The binder covers a mostly helical surface of an HTH arsR-type domain-containing protein from unclassified Spirochaetota, where leucines, isoleucines, a methionine and a cysteine lie alongside lysines and glutamates. The binder is a nanobody (VHH). All complexes described here are models, and the binding outcomes drawn from them are predictions, not measurements.

Target sequence: MVQNKLAKVEEGAALLKALSHPVRLLILKTLMKEKCNVTNLEKISGLSQSGVSQHLRILRLSGIIEAQRDGKEICYKIINPMSVKVIEVLCSGSN

Starting nanobody: QVQLQESGGGLVQAGGSLRLSCAVSGSTSDIFAMDWYRQAPGKQRELVASLYSNGGTNYADSVKGRFTITRDNAKNTVYLQMNSLKPEDTAVYYCHAGGFVDDFSFGSYHYWGQGTQVTVSS

In silico complex, binder last:
Amino acid sequence: MVQNKLAKVEEGAALLKALSHPVRLLILKTLMKEKCNVTNLEKISGLSQSGVSQHLRILRLSGIIEAQRDGKEICYKIINPMSVKVIEVLCSGSN
Amino acid sequence: QVQLQESGGGLVQAGGSLRLSCAVSGSTSDIFAMDWYRQAPGKQRELVASLYSNGGTNYADSVKGRFTITRDNAKNTVYLQMNSLKPEDTAVYYCHAGGFVDDFSFGSYHYWGQGTQVTVSS
Repeated sequence: MVQNKLAKVEEGAALLKALSHPVRLLILKTLMKEKCNVTNLEKISGLSQSGVSQHLRILRLSGIIEAQRDGKEICYKIINPMSVKVIEVLCSGSN
Repeated sequence: QVQLQESGGGLVQAGGSLRLSCAVSGSTSDIFAMDWYRQAPGKQRELVASLYSNGGTNYADSVKGRFTITRDNAKNTVYLQMNSLKPEDTAVYYCHAGGFVDDFSFGSYHYWGQGTQVTVSS
């Protein structure tokens, strides 16, 4: 009973935890512009493949992104629209 | 630099349809979203629809199911298909593009068209 009442607040907290890292925010910004493979995300983040993969796993398990195989490549897309809104809020008032 | 030019506005009867166009020119590599906003007289400008560069869309509740945002990459043009129009949809409609200043900040560019009038008569 109490646990069901908290479900939406818990989802929000989980979303914010998943986004609370500079690399994961950078990944999300990149994925808003284009579908990416792991190599492109390595170039943008400056991390190794294993470093990027750790962050992608966090975003995927949190329901923020989805992996899709495109031939030999793995591509990612954002599937949680609230995460996009968080990025847009962070952009507001800039400039 | 990005330049935006709207067209397709006009007068239409309630229940009718219009398709707005936004021609896009310039460098678009850092653009993350193309949007339509509208502003009715005496009201604040409000977001109507967003098309993210990755293909996702978002709509204001007042237009869901009636309006569709799309893009034709060959023509470098963004469209707003407006169906089942109501008098309350009367407004100046603006095309907008949001872009990231760089990868490592949340600085953003905002590009606006000059707007196109949509008038829906009852």

Numbering runs sequentially along each chain, not by an antibody scheme, and residues belong to the binder unless marked as the target's. Each design is made from and compared with the reference, the best design so far, beginning with the starting nanobody.

## Design 1

Asp30 in CDR1 forms a salt bridge with target Lys33, and the backbone of Ser105 in CDR3 hydrogen-bonds to target Lys29. What do Asp30→Glu and Ser105→Asp do?

Result: Computed binding drops sharply, and no reliable complex emerges. Acids might seem suited to these lysines, but side-chain length and loop shape may matter more than added charge.

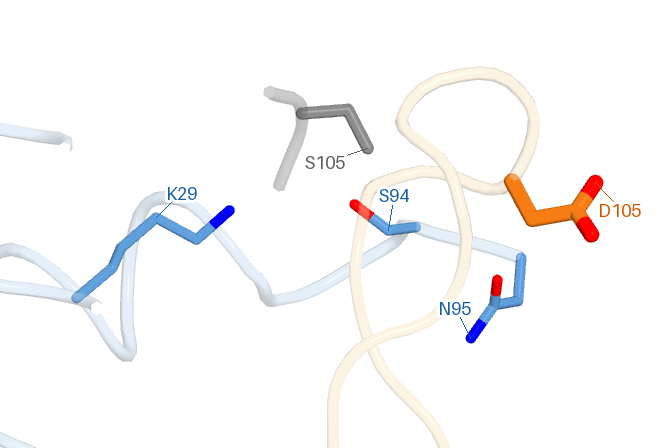
Ser105→Asp overlaid on the reference pose, with the old side chain gray, the new one orange, and target Lys29, Ser94 and Asn95 blue. Each close-up shows one of several predicted models, with close polar atoms joined by dashes; a bond that most other predictions lack is treated as absent in the text.

## Design 2

In CDR3, Phe104 rests on target Leu26, while Phe106 lies against target Leu25, Lys29, Ile87, Leu90 and Cys91. How do Phe104→Tyr and Phe106→Val fare?

Result: The calculation strongly disfavors them and cannot place the binder with confidence. Valine is probably too small for the hydrophobic patch under Phe106, though the tyrosine hydroxyl may also contribute.

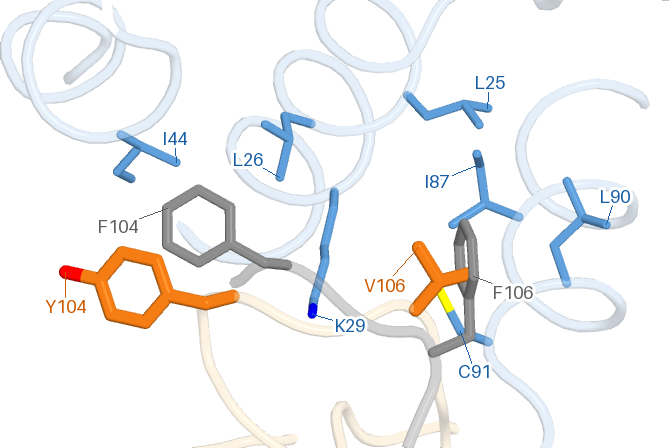
Phe104→Tyr and Phe106→Val with target Leu25, Leu26, Ile87 and Leu90.

## Design 3

Ser53 in CDR2 touches target Lys33, and Ser108 in CDR3 hydrogen-bonds with target Cys91 and Asn95. What follows from Ser53→Thr and Ser108→Thr?

Result: The modelled interface improves, and this becomes the reference. Thr53 stays against target Lys33, while Thr108 trades its hydrogen bonds for packing against target Cys91. The added methyl groups may improve the fit or steady the loops, even though Asn54, Phe100 and Phe106 give up some contact.

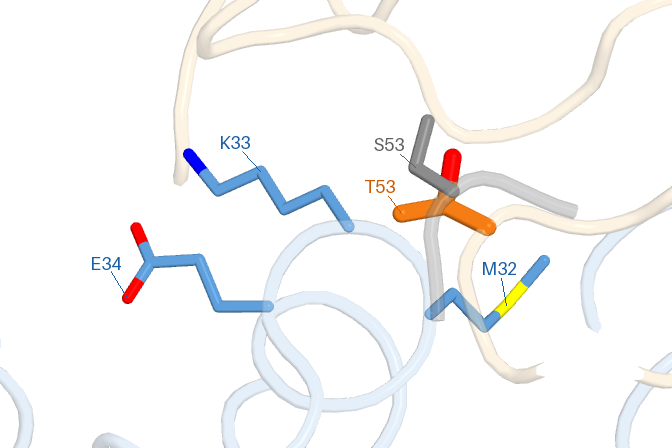
Ser53→Thr beside target Met32, Lys33 and Glu34.

## Design 4

Tyr52 in CDR2 lies against target Val84 and Glu88, hydrogen-bonding to the latter, while Val101 in CDR3 makes no lasting contact. How do Tyr52→His and Val101→Pro compare?

Result: This is expected to be a much weaker binder, with no dependable binding mode. Proline may distort CDR3, or the smaller ring may fit less well; this pair cannot separate the two.

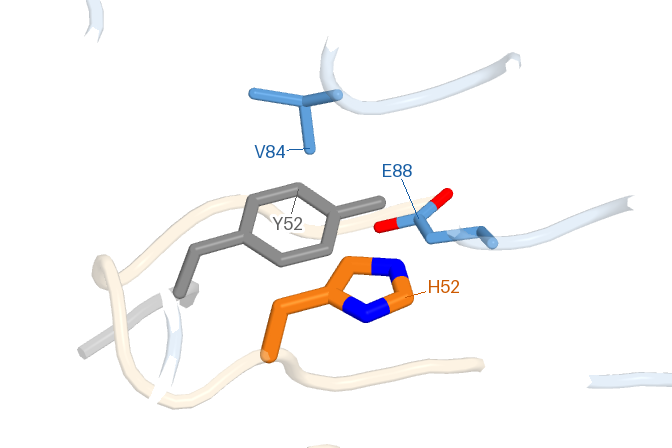
Tyr52→His with target Val84 and Glu88.

## Design 5

Ile31 in CDR1 grazes target Met32 and Lys33, and Thr53 leans on the same lysine. What happens with Ile31→Tyr and Thr53→Trp?

Result: The modelled interface deteriorates severely, leaving the binder's position uncertain. There may be too little room for large rings around target Lys33.

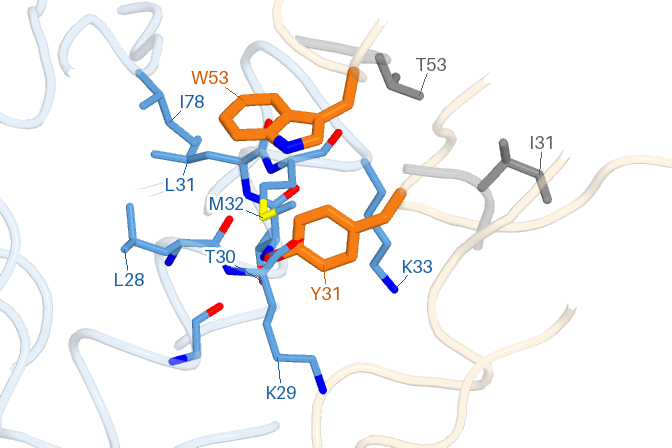
Ile31→Tyr and Thr53→Trp overlaid on the reference pose near target Leu31, Met32 and Lys33.

## Design 6

In CDR1, Ser29 only brushes target Lys33, as Ile31 does target Met32 and Lys33. What is the effect of Ser29→Leu and Ile31→Phe?

Result: The design is far inferior by the score and yields no convincing complex. Such faint contacts do not explain the loss; the bulkier hydrophobic residues might reshape CDR1.

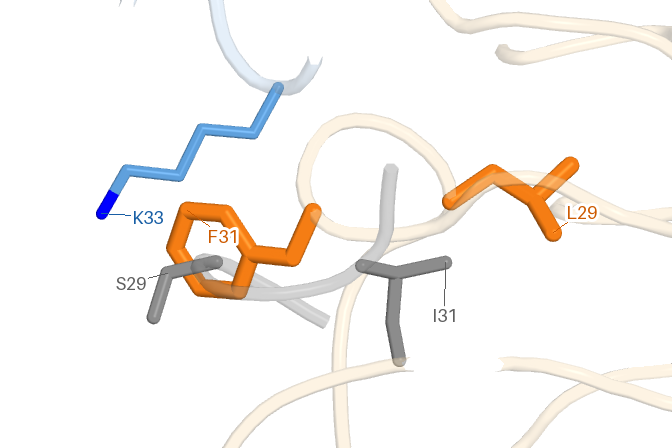
Ser29→Leu and Ile31→Phe overlaid on the reference pose with target Lys33.

## Design 7

Tyr52 contacts target Val84 and Glu88, whereas Gly98 in CDR3 has no steady partner. What comes of Tyr52→His with Gly98→Arg?

Result: Computed binding goes up, and both changes join the reference. His52 keeps the packing and hydrogen bond that tyrosine makes, and Arg98 adds a salt bridge to target Glu88, a plausible source of the gain. Phe100 regains target Lys33, while Thr108 loosens from target Cys91. Since histidine is acceptable here, proline looks the likelier problem in design 4.

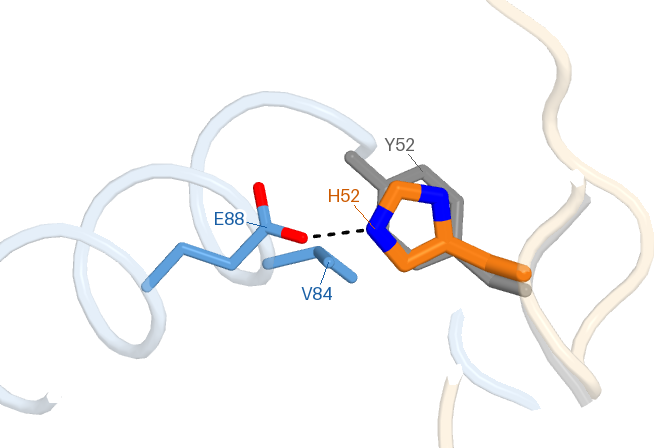
Tyr52→His next to target Val84 and Glu88.

## Design 8

Thr53 sits against target Lys33, and the Ser105 backbone bonds to target Lys29. How does the model respond to Thr53→Asp and Ser105→Glu?

Result: The pair is heavily disfavored, with no trustworthy placement. As in design 1, an acid at 105 may unsettle a loop that already carries Asp102 and Asp103, although neither design tests it alone.

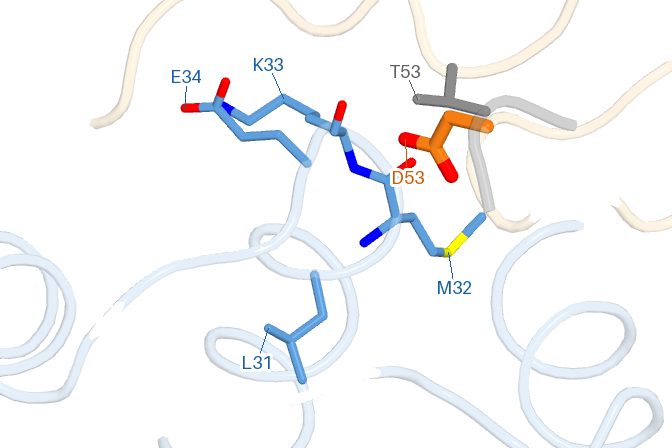
Thr53→Asp overlaid on the reference pose by target Met32, Lys33 and Glu34.

## Design 9

Phe106 covers the patch around target Leu25, Ile87 and Leu90, while Thr108 skims target Cys91 and Asn95. Where do Phe106→Tyr and Thr108→Arg lead?

Result: Computed binding falls steeply, and the model settles on no clear arrangement. Burying a hydroxyl among hydrophobic side chains could be costly, and arginine may be too long for position 108.

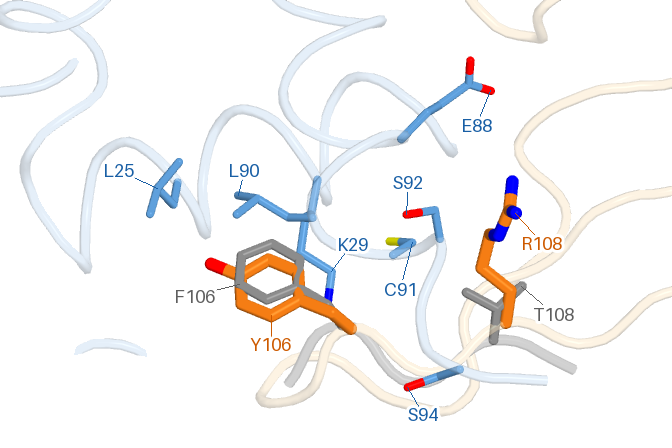
Phe106→Tyr and Thr108→Arg with target Leu25, Leu90, Cys91 and Ser94.

## Design 10

Phe100 in CDR3 nestles among target Lys29, Met32, Lys33, Ile87 and Cys91. Phe104 now only grazes target Leu26, Lys29 and Ile44. What do Phe100→Gln and Phe104→Met bring?

Result: A much weaker binder is expected, and its position is unresolved. Polar glutamine probably cannot replace a ring that spans two helical stretches of the target, though methionine may share the blame.

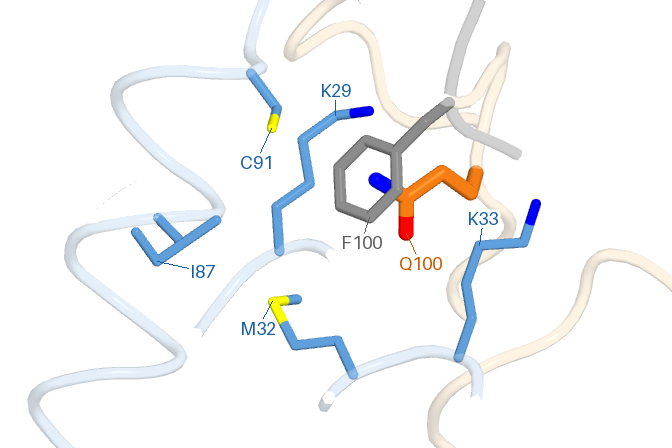
Phe100→Gln among target Lys29, Met32, Lys33, Ile87 and Cys91.

## Design 11

Asp103 in CDR3 pairs with target Lys33, touches target Ile44 and bonds through its backbone to target Lys29. Phe106 occupies the patch around target Leu90. What about Asp103→Ile and Phe106→Gly?

Result: The modelled interface deteriorates greatly, and no credible complex remains. Removing a salt-bridging acid and a well-packed ring together likely costs CDR3 much of its hold.

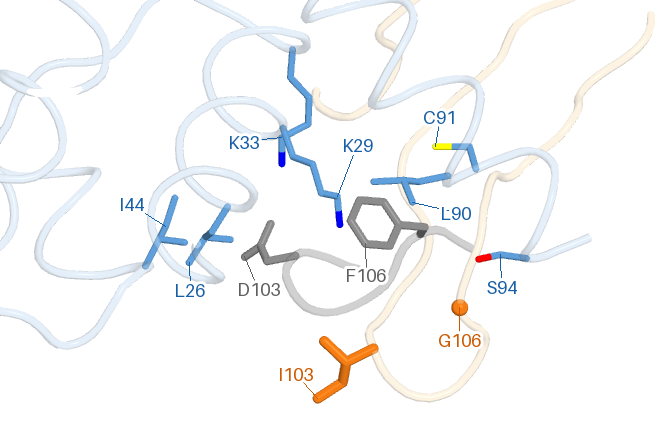
Asp103→Ile and Phe106→Gly overlaid on the reference pose with target Lys29, Lys33, Ile44 and Leu90.

## Design 12

His52 meets target Val84 and Glu88, and Asp103 offsets the charge of target Lys33. How do His52→Lys and Asp103→Ile perform?

Result: The design is far inferior by the score, although a complex still forms in the model. Lys52 makes a salt bridge with target Glu88, and Ile103 contacts target Leu26, Lys29, Thr30 and Ile44 while keeping its backbone bond. These contacts apparently do not repay the lost ring packing and the lost pairing with target Lys33.

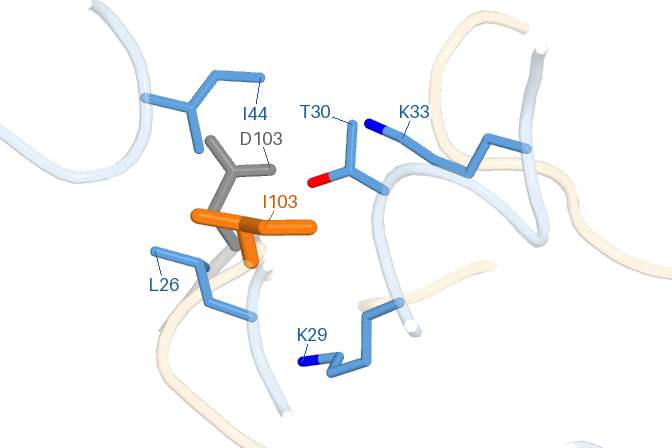
Asp103→Ile with target Leu26, Lys29, Thr30, Lys33 and Ile44.

## Design 13

Asn54 in CDR2 lightly contacts target Met32, Ile78 and Val84, and Phe104 sits loosely by target Leu26, Lys29 and Ile44. Do Asn54→Asp and Phe104→Asn help or hurt?

Result: The calculation strongly disfavors them and finds no firm binding mode. Both changes increase polarity beside largely hydrophobic surface, which may explain the loss.

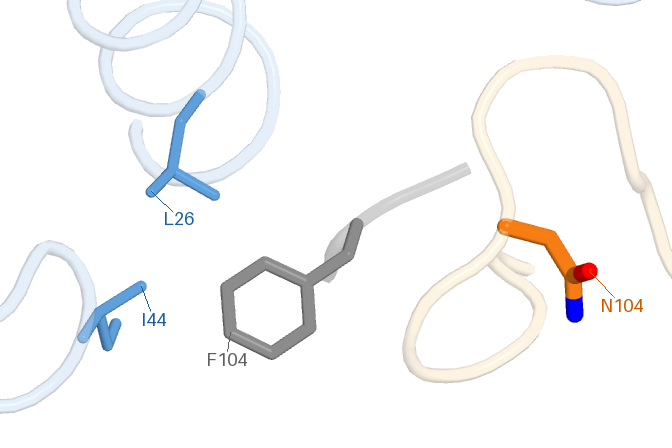
Phe104→Asn overlaid on the reference pose near target Leu26 and Ile44.

## Design 14

Thr53 rests on target Lys33, and Thr108 has only slight contact with target Cys91 and Asn95. What do Thr53→Ser and Thr108→Leu do?

Result: Computed binding is essentially unchanged, so the reference stays. Ser53 still meets target Lys33 and Leu108 presses against target Cys91, but Phe106 loses target Ile87. Small gains and losses may cancel.

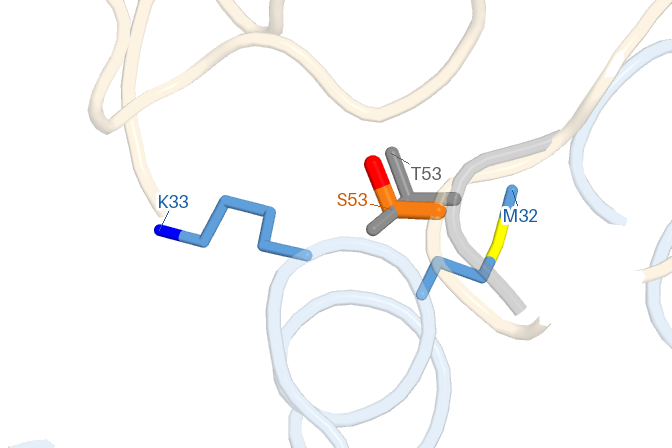
Thr53→Ser beside target Met32 and Lys33.

## Design 15

In CDR3, Phe104 just reaches target Leu26, Lys29 and Ile44, and Gly107 brushes target Ser94. How do Phe104→Trp and Gly107→Arg fare?

Result: This is expected to be a stronger binder and becomes the reference. Trp104 spreads over target Pro22, Leu26, Ile44 and Ser45 and hydrogen-bonds to the backbone of that isoleucine. Arg107 lies against target Ser94, while Thr108 engages target Cys91 and Asn95. The larger indole, with its NH donor, probably suits this surface better than phenylalanine, though neither change is tested alone.

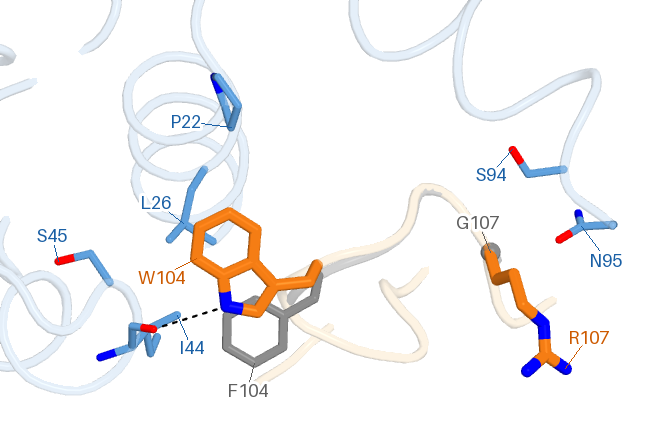
Phe104→Trp and Gly107→Arg with target Pro22, Leu26, Ile44, Ser45 and Ser94.

## Design 16

Ser29 lies at the fringe of target Lys33, and Arg98 forms a salt bridge with target Glu88. What follows from Ser29→Asn and Arg98→Val?

Result: Computed binding goes down by a wide margin, with no reliable placement. Valine cannot pair with glutamate, a likely cost, although the CDR1 change may also matter.

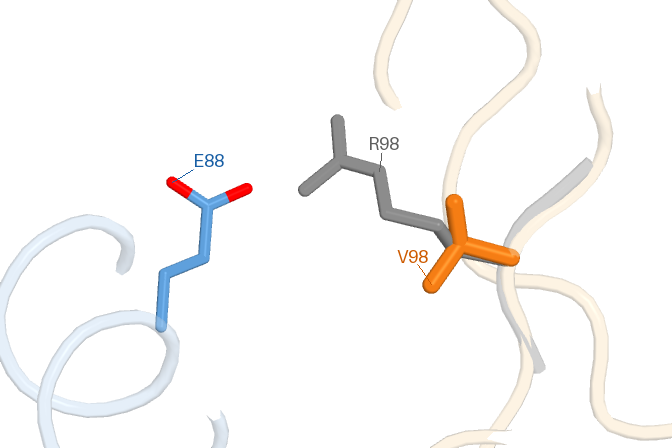
Arg98→Val overlaid on the reference pose with target Glu88.

## Design 17

Ser29 skims target Lys33, and Asn54 makes glancing contact with target Leu31, Met32, Ile78 and Val84. What happens with Ser29→Trp and Asn54→Leu?

Result: The design is heavily disfavored, and its complex is uncertain. The contacts offer little explanation; these small polar residues may support the shapes of their loops.

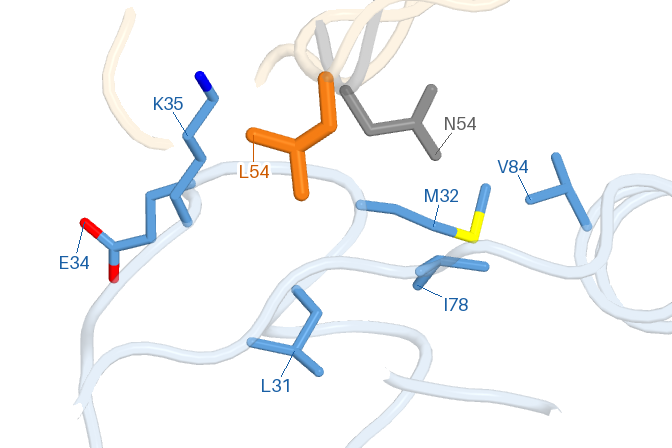
Asn54→Leu overlaid on the reference pose near target Leu31, Met32, Ile78 and Val84.

## Design 18

Thr53 touches target Lys33. Thr108 rests on target Cys91 and hydrogen-bonds to target Asn95 through both backbone and side chain. How do Thr53→Ser and Thr108→Pro compare?

Result: The modelled interface deteriorates sharply. Ser53 contacts target Lys33 and Glu34, and Pro108 retains target Cys91, but the bonds to target Asn95 vanish and Trp104 loses target Pro22. Serine is tolerated in design 14, so proline, lacking both hydroxyl and backbone NH, is the likelier cause.

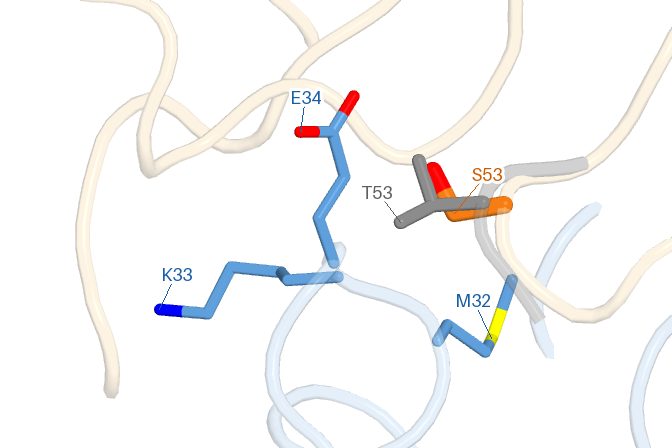
Thr53→Ser with target Met32, Lys33 and Glu34.

## Which design is best overall?

Design 15 is far superior to the start by the score, and its interface is modelled with confidence. It carries Tyr52→His, Ser53→Thr, Gly98→Arg, Phe104→Trp, Gly107→Arg and Ser108→Thr.

Final sequence: QVQLQESGGGLVQAGGSLRLSCAVSGSTSDIFAMDWYRQAPGKQRELVASLHTNGGTNYADSVKGRFTITRDNAKNTVYLQMNSLKPEDTAVYYCHARGFVDDWSFRTYHYWGQGTQVTVSS

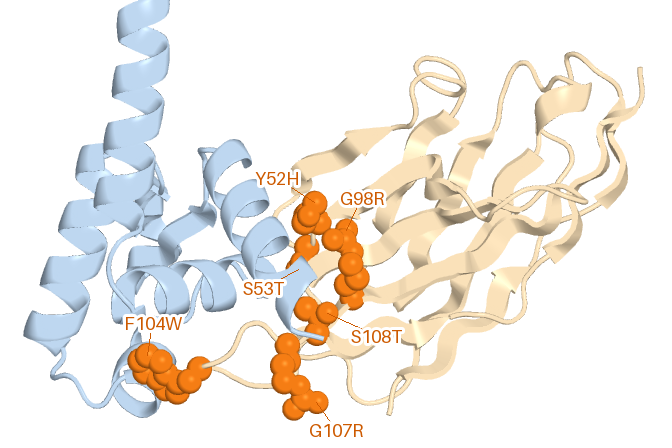
The whole final complex, with the target pale blue, the binder pale orange, and side chains that differ from the start as orange spheres.

## What does this target want from a binder?

The predictions favor an aromatic CDR3: Phe100 between target Met32 and Ile87, Phe106 against target Leu25 and Leu90, and Trp104 over target Leu26 and Ile44. The backbone at 102, 103 and 105 holds target Lys29.

Around this core, they favor well-placed polar partners: Asp30 for target Lys33, Asp103 nearby, and His52 with Arg98 for target Glu88. A small side chain suits position 53, while Arg107 and Thr108 meet target Ser94 and Asn95.

Because the changes come in pairs, individual effects remain inferences. Still, the predictions argue against replacing Phe100, Asp103 or Phe106, putting acids at 105, placing proline at 101 or 108, and adding bulk at 29, 31 or 53.